# Fitting a minibinder to a MarR family regulator

The starting design is a helical minibinder of 94 residues, set against a MarR family winged helix-turn-helix transcriptional regulator from Bacillaceae.

Target: MSQDADMNVYEQLLISLKKVHRSSVDVMKQNAQELSPGQLFLLFMIYEHGKMKMTDIAHYFGITPGAATGIADKLEKQALIERGRDANDRRMVVISLSDKGLAYVLNQKKAHVKVFESIFGQFSEEELAATVHSLNKIYHALDQYQAEHSSD

Starting design: GLPKSHRRLIRFARMYMPETSKNPRLALKFKAALSDANSIEELKKVLKEYEKKDPNLKKDFIKGLKKELKDIGDTPKDKDRREFLKELIKEAEQ

Backbone model:
């Protein structure tokens, strides 16, 4: 007999979030096999922020500045990113997407939506909307906890 | 500067902005400028500057802010973040 029947609802929620995360990553990885997971993730992060400081990249990945530079070097050799200086602090190295990098990210995002349409096409619009709403509520509760317990 | 929680709200509001096919480079610069802003006043300056170039950027960002506001909980712990979004939307729509 499975132990799942005895789990409280909070443990069930934690398991569900982990399962969705793992499965989503596996599905998305199929569309970008020419890049390492770190390279792909960095491109998407730069897109979401518009640009990123090299120091922020190191902090987000929990790696050394040298390792962050190595990832950036590889992407720059592929002409997917560009380096420059921050307009407000010229000592800061700033990473942005090249035109090729921007096109790559936009194509990947379009491809991901198509995959989701294929996977979830049997869901009604009402079911999908309710699911999106619930996930956003969960996110905001987590974000509120983080805001209360972070060392901002 | 803005608290980290407020910066996250701005970042996630940007995620609701539709992909613009008209000028993707301008949209990316807009996102970067929003990331650099450290106050509601600076955010308003960014919105005014980019509205001149593409009025949809400001319009779509405000829609994203309203989406985030709708999804924030209504407990006392959520009050600070709700009030920030309400104020930013109000100032942006002037």

Binder helix 2 lies across the target's Tyr47, Gly50, Leu97 and Leu102. Helices 4 and 5 meet the target's last helix, around Asn136 to Gln144, and helix 1 reaches both regions.

All structures and outcomes here are computed predictions, not laboratory measurements. Each candidate adds binder mutations to the best design so far and is compared with it.

## Helix 1 and its neighbors

What do Phe12Leu and Arg14Met do?

Result: Predicted binding is improved, and both carry forward. Leu12 packs on target Tyr139, as phenylalanine did, while Met14 gives up arginine's hydrogen bond to the backbone of target Glu48. These contacts do not explain the gain.

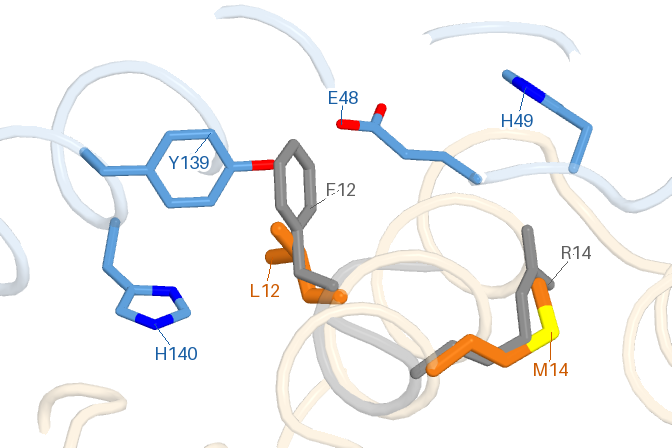
Phe12Leu and Arg14Met near target Glu48, His49 and Tyr139, with old side chains gray, new ones orange and target residues blue. The close-ups each come from a single predicted structure, whose polar contacts are dashed; the text counts only contacts that most of the models share.

What about Arg11Trp, Arg25Lys and Asp80Glu?

Result: The set is predicted to be beneficial and becomes the best design so far. Trp11 trades a hydrogen bond to target His49 for packing on both His49 and Tyr60, which may suit its broad ring. Lys25 preserves the salt bridge to target Asp99, and position 80 still makes no steady contact.

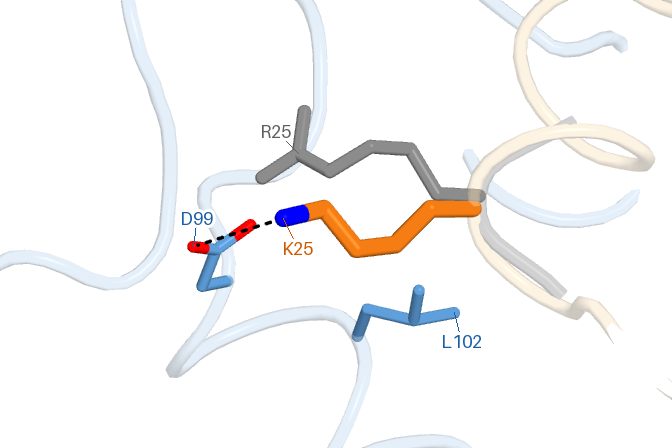
Arg25Lys beside target Asp99 and Leu102.

How do Trp11Phe, Met15Gly, Lys25Glu and Lys31Phe fare?

Result: Predicted binding is greatly reduced, so they are dropped. No reliable pose emerges, leaving the cause uncertain. Glu25 would probably repel target Asp99, and Gly15 removes a side chain that rested on target Glu48.

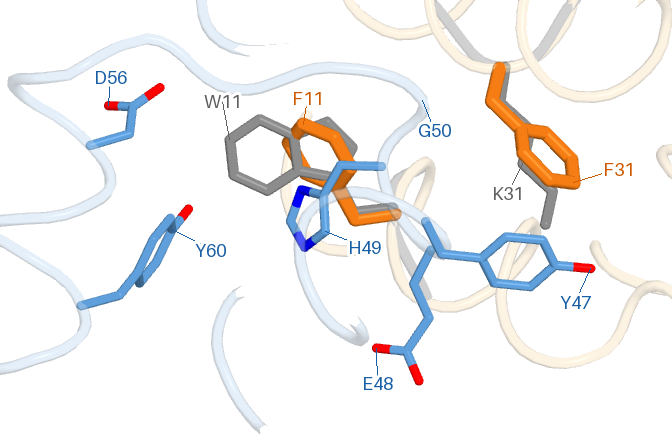
Trp11Phe and Lys31Phe, laid onto the earlier design's pose, near target Tyr47, His49 and Tyr60.

## Helix 2 and the surrounding contacts

What happens with Pro24Tyr, Lys31Tyr and Asp71Val?

Result: This candidate is expected to be a much weaker binder and is discarded. Its placement is too uncertain to read contacts from. Previously, Pro24 packed on target Leu106, Lys31 only grazed the target, and Asp71 made a hydrogen bond to target Asn136 that valine's side chain cannot form.

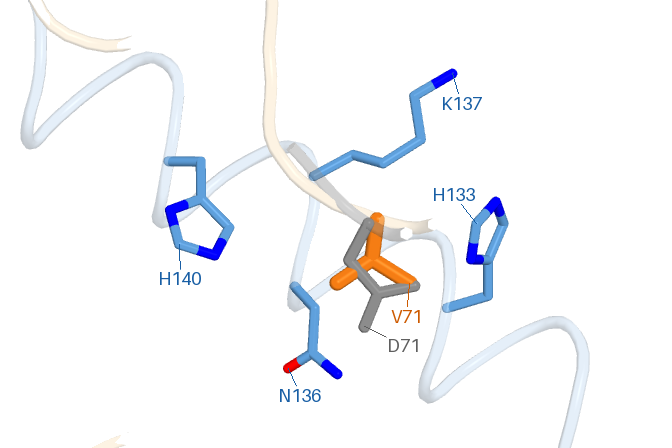
Asp71Val, laid onto the earlier design's pose, near target Asn136 and His140.

How does Lys25Thr with Leu28Met compare?

Result: Predicted binding is reduced, and neither is kept. Neutral Thr25 loses the salt bridge to target Asp99. Met28 still packs on target Gly50, Leu97 and Leu102 but loses Tyr47. Either loss could matter.

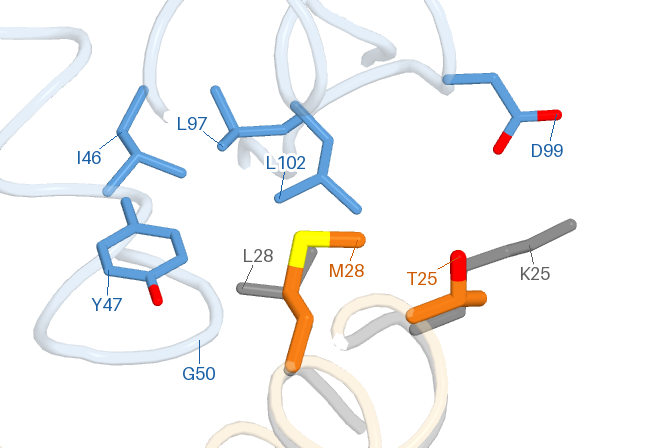
Leu28Met and Lys25Thr near target Tyr47, Asp99 and Leu102.

What follows from Leu12Ile and Ser35Ala?

Result: The pair is predicted to be strongly deleterious and is dropped. Ile12 still packs on target Tyr139. Ala35 rests on target Lys51 but lacks the hydroxyl that bonded to the backbone of target His49, a plausible cost. Binder Arg81 also loses its hydrogen bond to target Gln144.

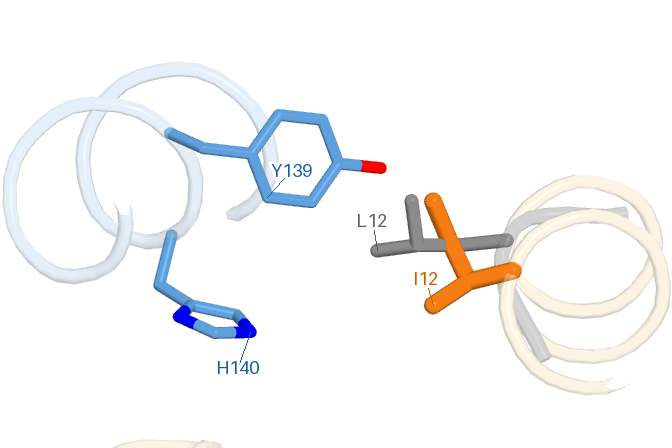
Leu12Ile beside target Tyr139 and His140.

## Charges and packing across the interface

What do the charge reversals Glu19Lys and Arg81Glu do?

Result: They give a weaker predicted binder and are not retained. Lys19 forms a salt bridge with target Glu48, abandoning glutamate's hydrogen bond and packing with target Tyr47. Glu81 still hydrogen-bonds to target Gln144 but cannot pair with the negative Asp143 as arginine did.

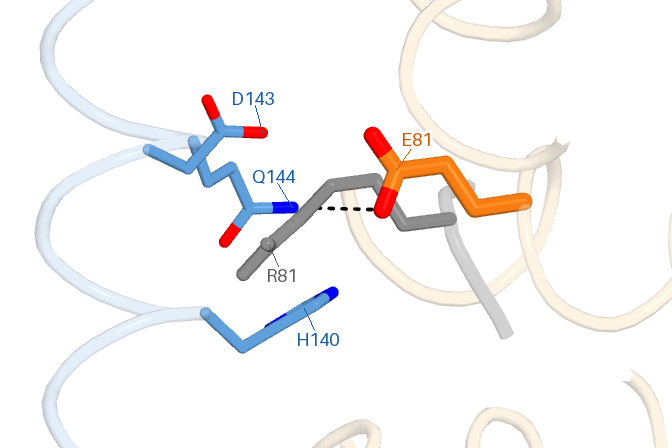
Arg81Glu near target Asp143 and Gln144.

How do Met14Arg, Leu28Tyr and Lys77Pro work together?

Result: Predicted binding is sharply reduced, and the best design so far stands. Arg14 adds a hydrogen bond to the backbone of target His49. Tyr28 keeps leucine's partners and adds bonds to the backbone of target Gly50 and Leu97. Pro77, however, loses the salt bridge and packing with target Glu148. Extra hydrogen bonds do not guarantee a better prediction.

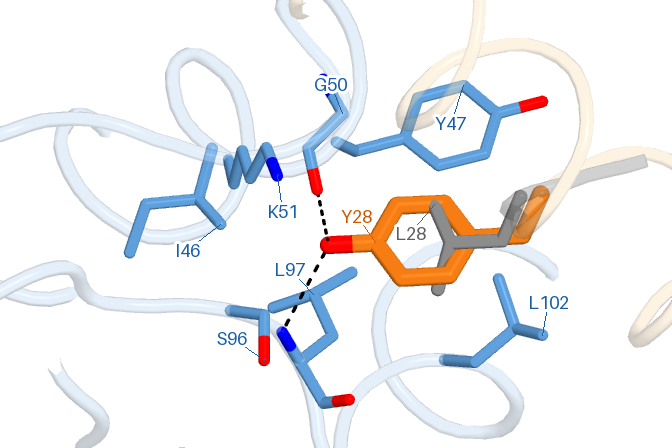
Leu28Tyr among target Tyr47, Gly50, Leu97 and Leu102.

What about Arg8Tyr, Leu28Thr, Ser35Ile and Lys67Leu?

Result: Together they are predicted to be highly deleterious and are discarded. With no dependable pose, explanations are tentative. Tyr8 cannot replace arginine's salt bridge to target Asp143, Thr28 offers less nonpolar surface, and Ile35 lacks serine's hydroxyl. Lys67 had hardly reached the target.

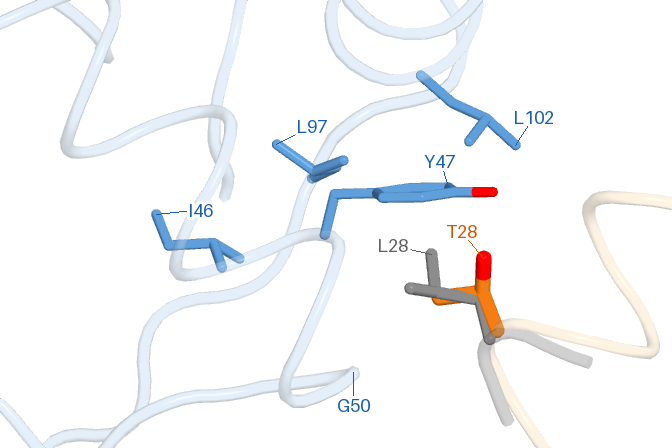
Leu28Thr near target Tyr47, Leu97 and Leu102.

How do Ser35Asp, Asp71Pro and Ile72Met turn out?

Result: A far weaker binder is expected, so none is kept. Asp35 loses the hydrogen bond to the backbone of target His49. Pro71 leaves target Asn136 for His140 and may strain helix 4, while Met72 loses isoleucine's faint contact with that histidine.

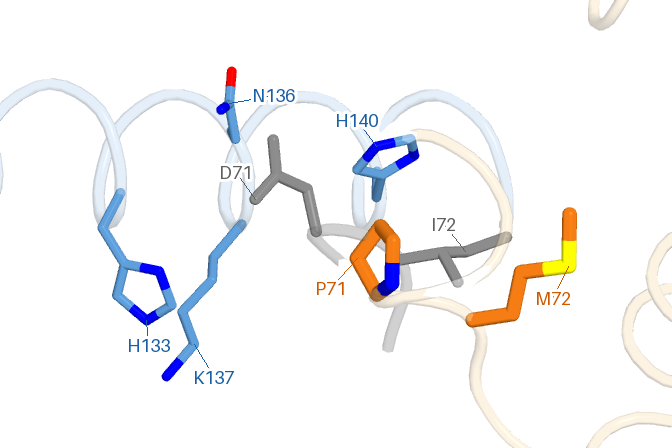
Asp71Pro and Ile72Met near target Asn136 and His140.

What is the effect of Lys25Asn and Leu28Ser?

Result: Predicted binding is heavily reduced, and both are dropped. The binder finds no convincing placement. Plausibly, it misses both the positive charge facing target Asp99 and the nonpolar bulk against target Leu97 and Leu102.

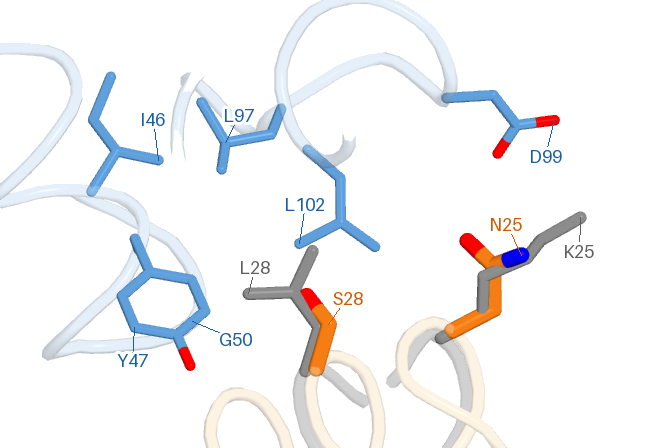
Leu28Ser and Lys25Asn near target Leu97, Asp99 and Leu102.

## Around the target's Tyr139 and His49

What happens with Trp11Phe and Leu12Phe?

Result: This pair is predicted to be very deleterious and is set aside. Phe12 still packs on target Tyr139. The smaller ring of Phe11 keeps target His49 but exchanges Tyr60 for Glu48. Binder Met14 also loses its packing on that histidine, and binder Glu19 its hydrogen bond to target Tyr47, suggesting a wider shift.

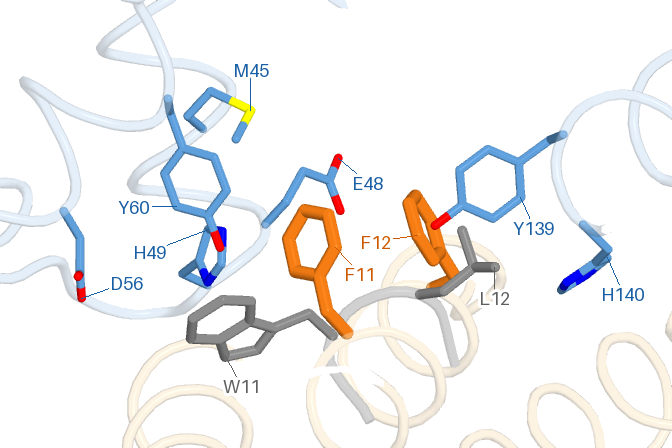
Trp11Phe and Leu12Phe near target His49, Tyr60 and Tyr139.

And Leu12Ile with Ala32Met?

Result: Predicted binding is reduced, so neither carries forward. Ile12 stays on target Tyr139. Met32 adds target Ser96 to alanine's partners, Gly50 and Lys51, but binder Leu28 loses target Tyr47 and Gly50. The longer side chain may be propping helix 2 away.

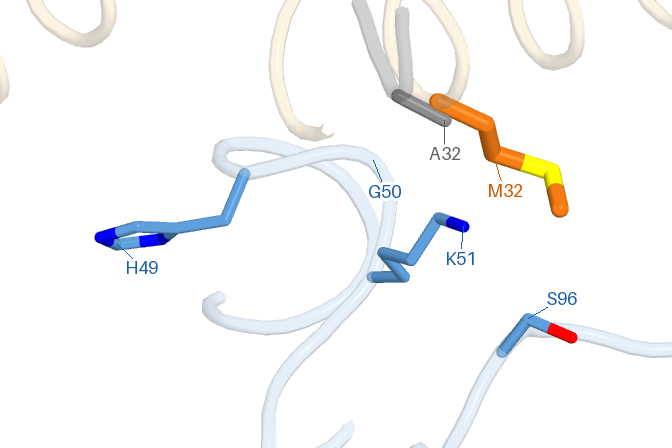
Ala32Met near target Gly50, Lys51 and Ser96.

## Along the target's last helix

What do Leu12Thr, Asp71Met, Thr75Gly and Asp78Ala do?

Result: The candidate is expected to be a stronger binder and becomes the best design so far. Thr12 adds a hydrogen bond to its packing on target Tyr139. Met71 trades aspartate's hydrogen bond to target Asn136 for packing across His133, Asn136, Lys137 and His140, a surface that may suit a long, flexible side chain. Gly75 and Ala78 merely brush the target, and binder Lys77 loses its salt bridge to target Glu148. No mutation can be credited alone.

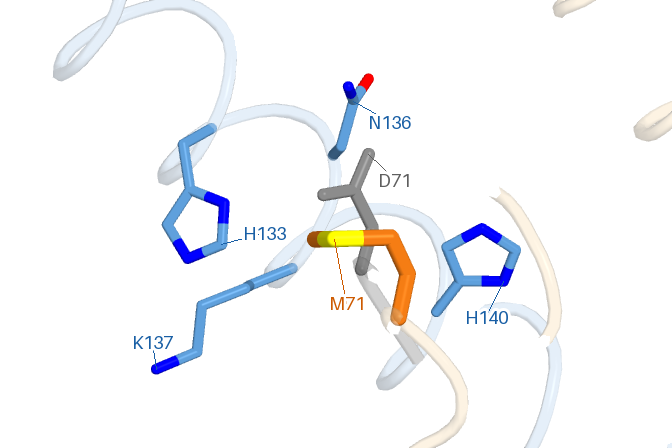
Asp71Met among target His133, Asn136, Lys137 and His140.

How do Leu28Asn, Ala32Arg, Glu68Met and Arg81Glu compare?

Result: They are predicted to be deleterious and are dropped. Arg32 gains a hydrogen bond to the backbone of target Leu97, and Met68 packs on target His140 as glutamate did. But polar Asn28 retains only target Leu102, and Glu81 loses the salt bridge to target Asp143 and the hydrogen bond to Gln144.

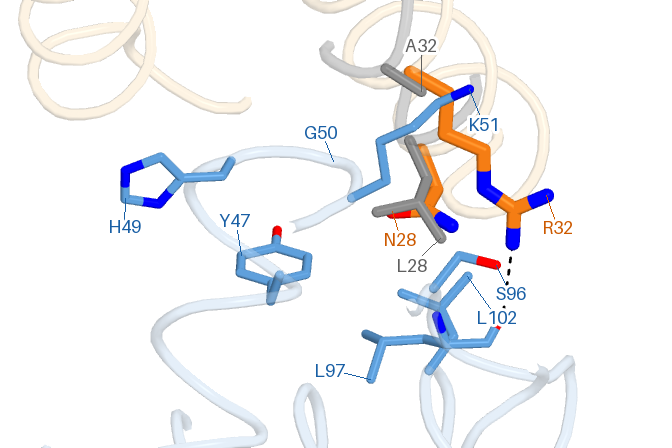
Leu28Asn and Ala32Arg near target Gly50, Leu97 and Leu102.

What about Ala78Thr and Arg81Asn?

Result: Predicted binding is reduced, and neither is adopted. Thr78 loses alanine's light touch on target Gln144. Short, neutral Asn81 only grazes target Asp143, giving up arginine's salt bridge there and its contacts with target Gln144 and Ala147, probably the larger cost.

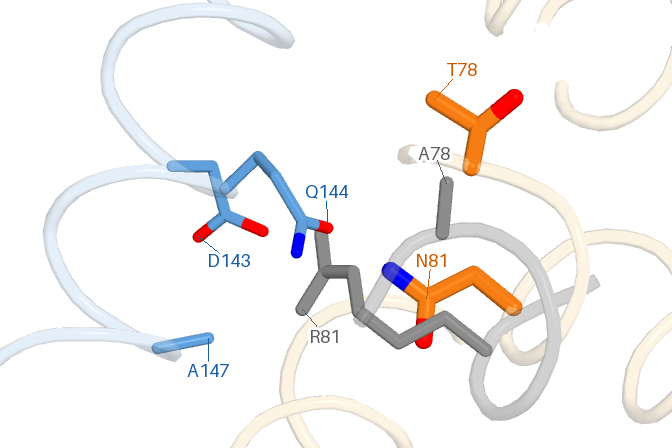
Arg81Asn and Ala78Thr near target Asp143, Gln144 and Ala147.

## What this target wants

The best design overall carries Arg11Trp, Phe12Thr, Arg14Met, Arg25Lys, Asp71Met, Thr75Gly, Asp78Ala and Asp80Glu. Its interface is confidently modelled, and its predicted binding is greatly improved over the start.

Final design: GLPKSHRRLIWTAMMYMPETSKNPKLALKFKAALSDANSIEELKKVLKEYEKKDPNLKKDFIKGLKKELKMIGDGPKAKERREFLKELIKEAEQ

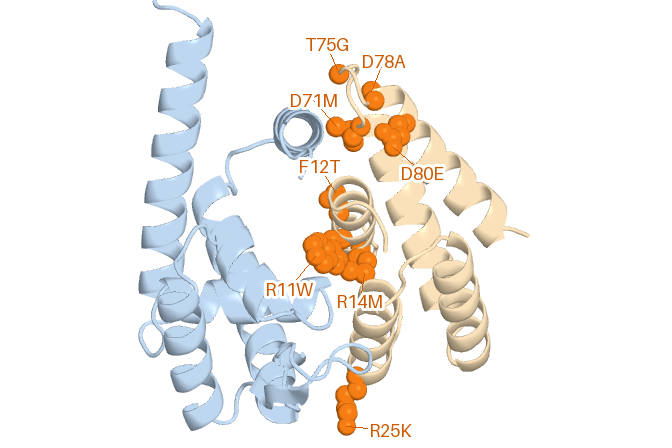
The final complex, with the target pale blue, the binder pale orange and side chains that differ from the start as orange spheres.

Because mutations came in groups, each preference is an inference. On binder helix 2, the predictions favor Leu28 against target Tyr47, Gly50, Leu97 and Leu102, a small Ala32 beside it, and Ser35 bonding to the backbone of target His49. Nearby, they favor binder Trp11 on that histidine and Glu19 bonding to target Tyr47.

They also favor positive charges facing the target's aspartates: Lys25 at Asp99, and Arg8 and Arg81 at Asp143. Along the target's last helix, they favor the binder's small, polar Thr12 at Tyr139 and its flexible Met71 across His133 to His140.

The predictions argue against removing or reversing those charges, replacing the binder's Leu28 or Ser35, shrinking its Trp11 or enlarging its Ala32, even when the replacement makes new contacts.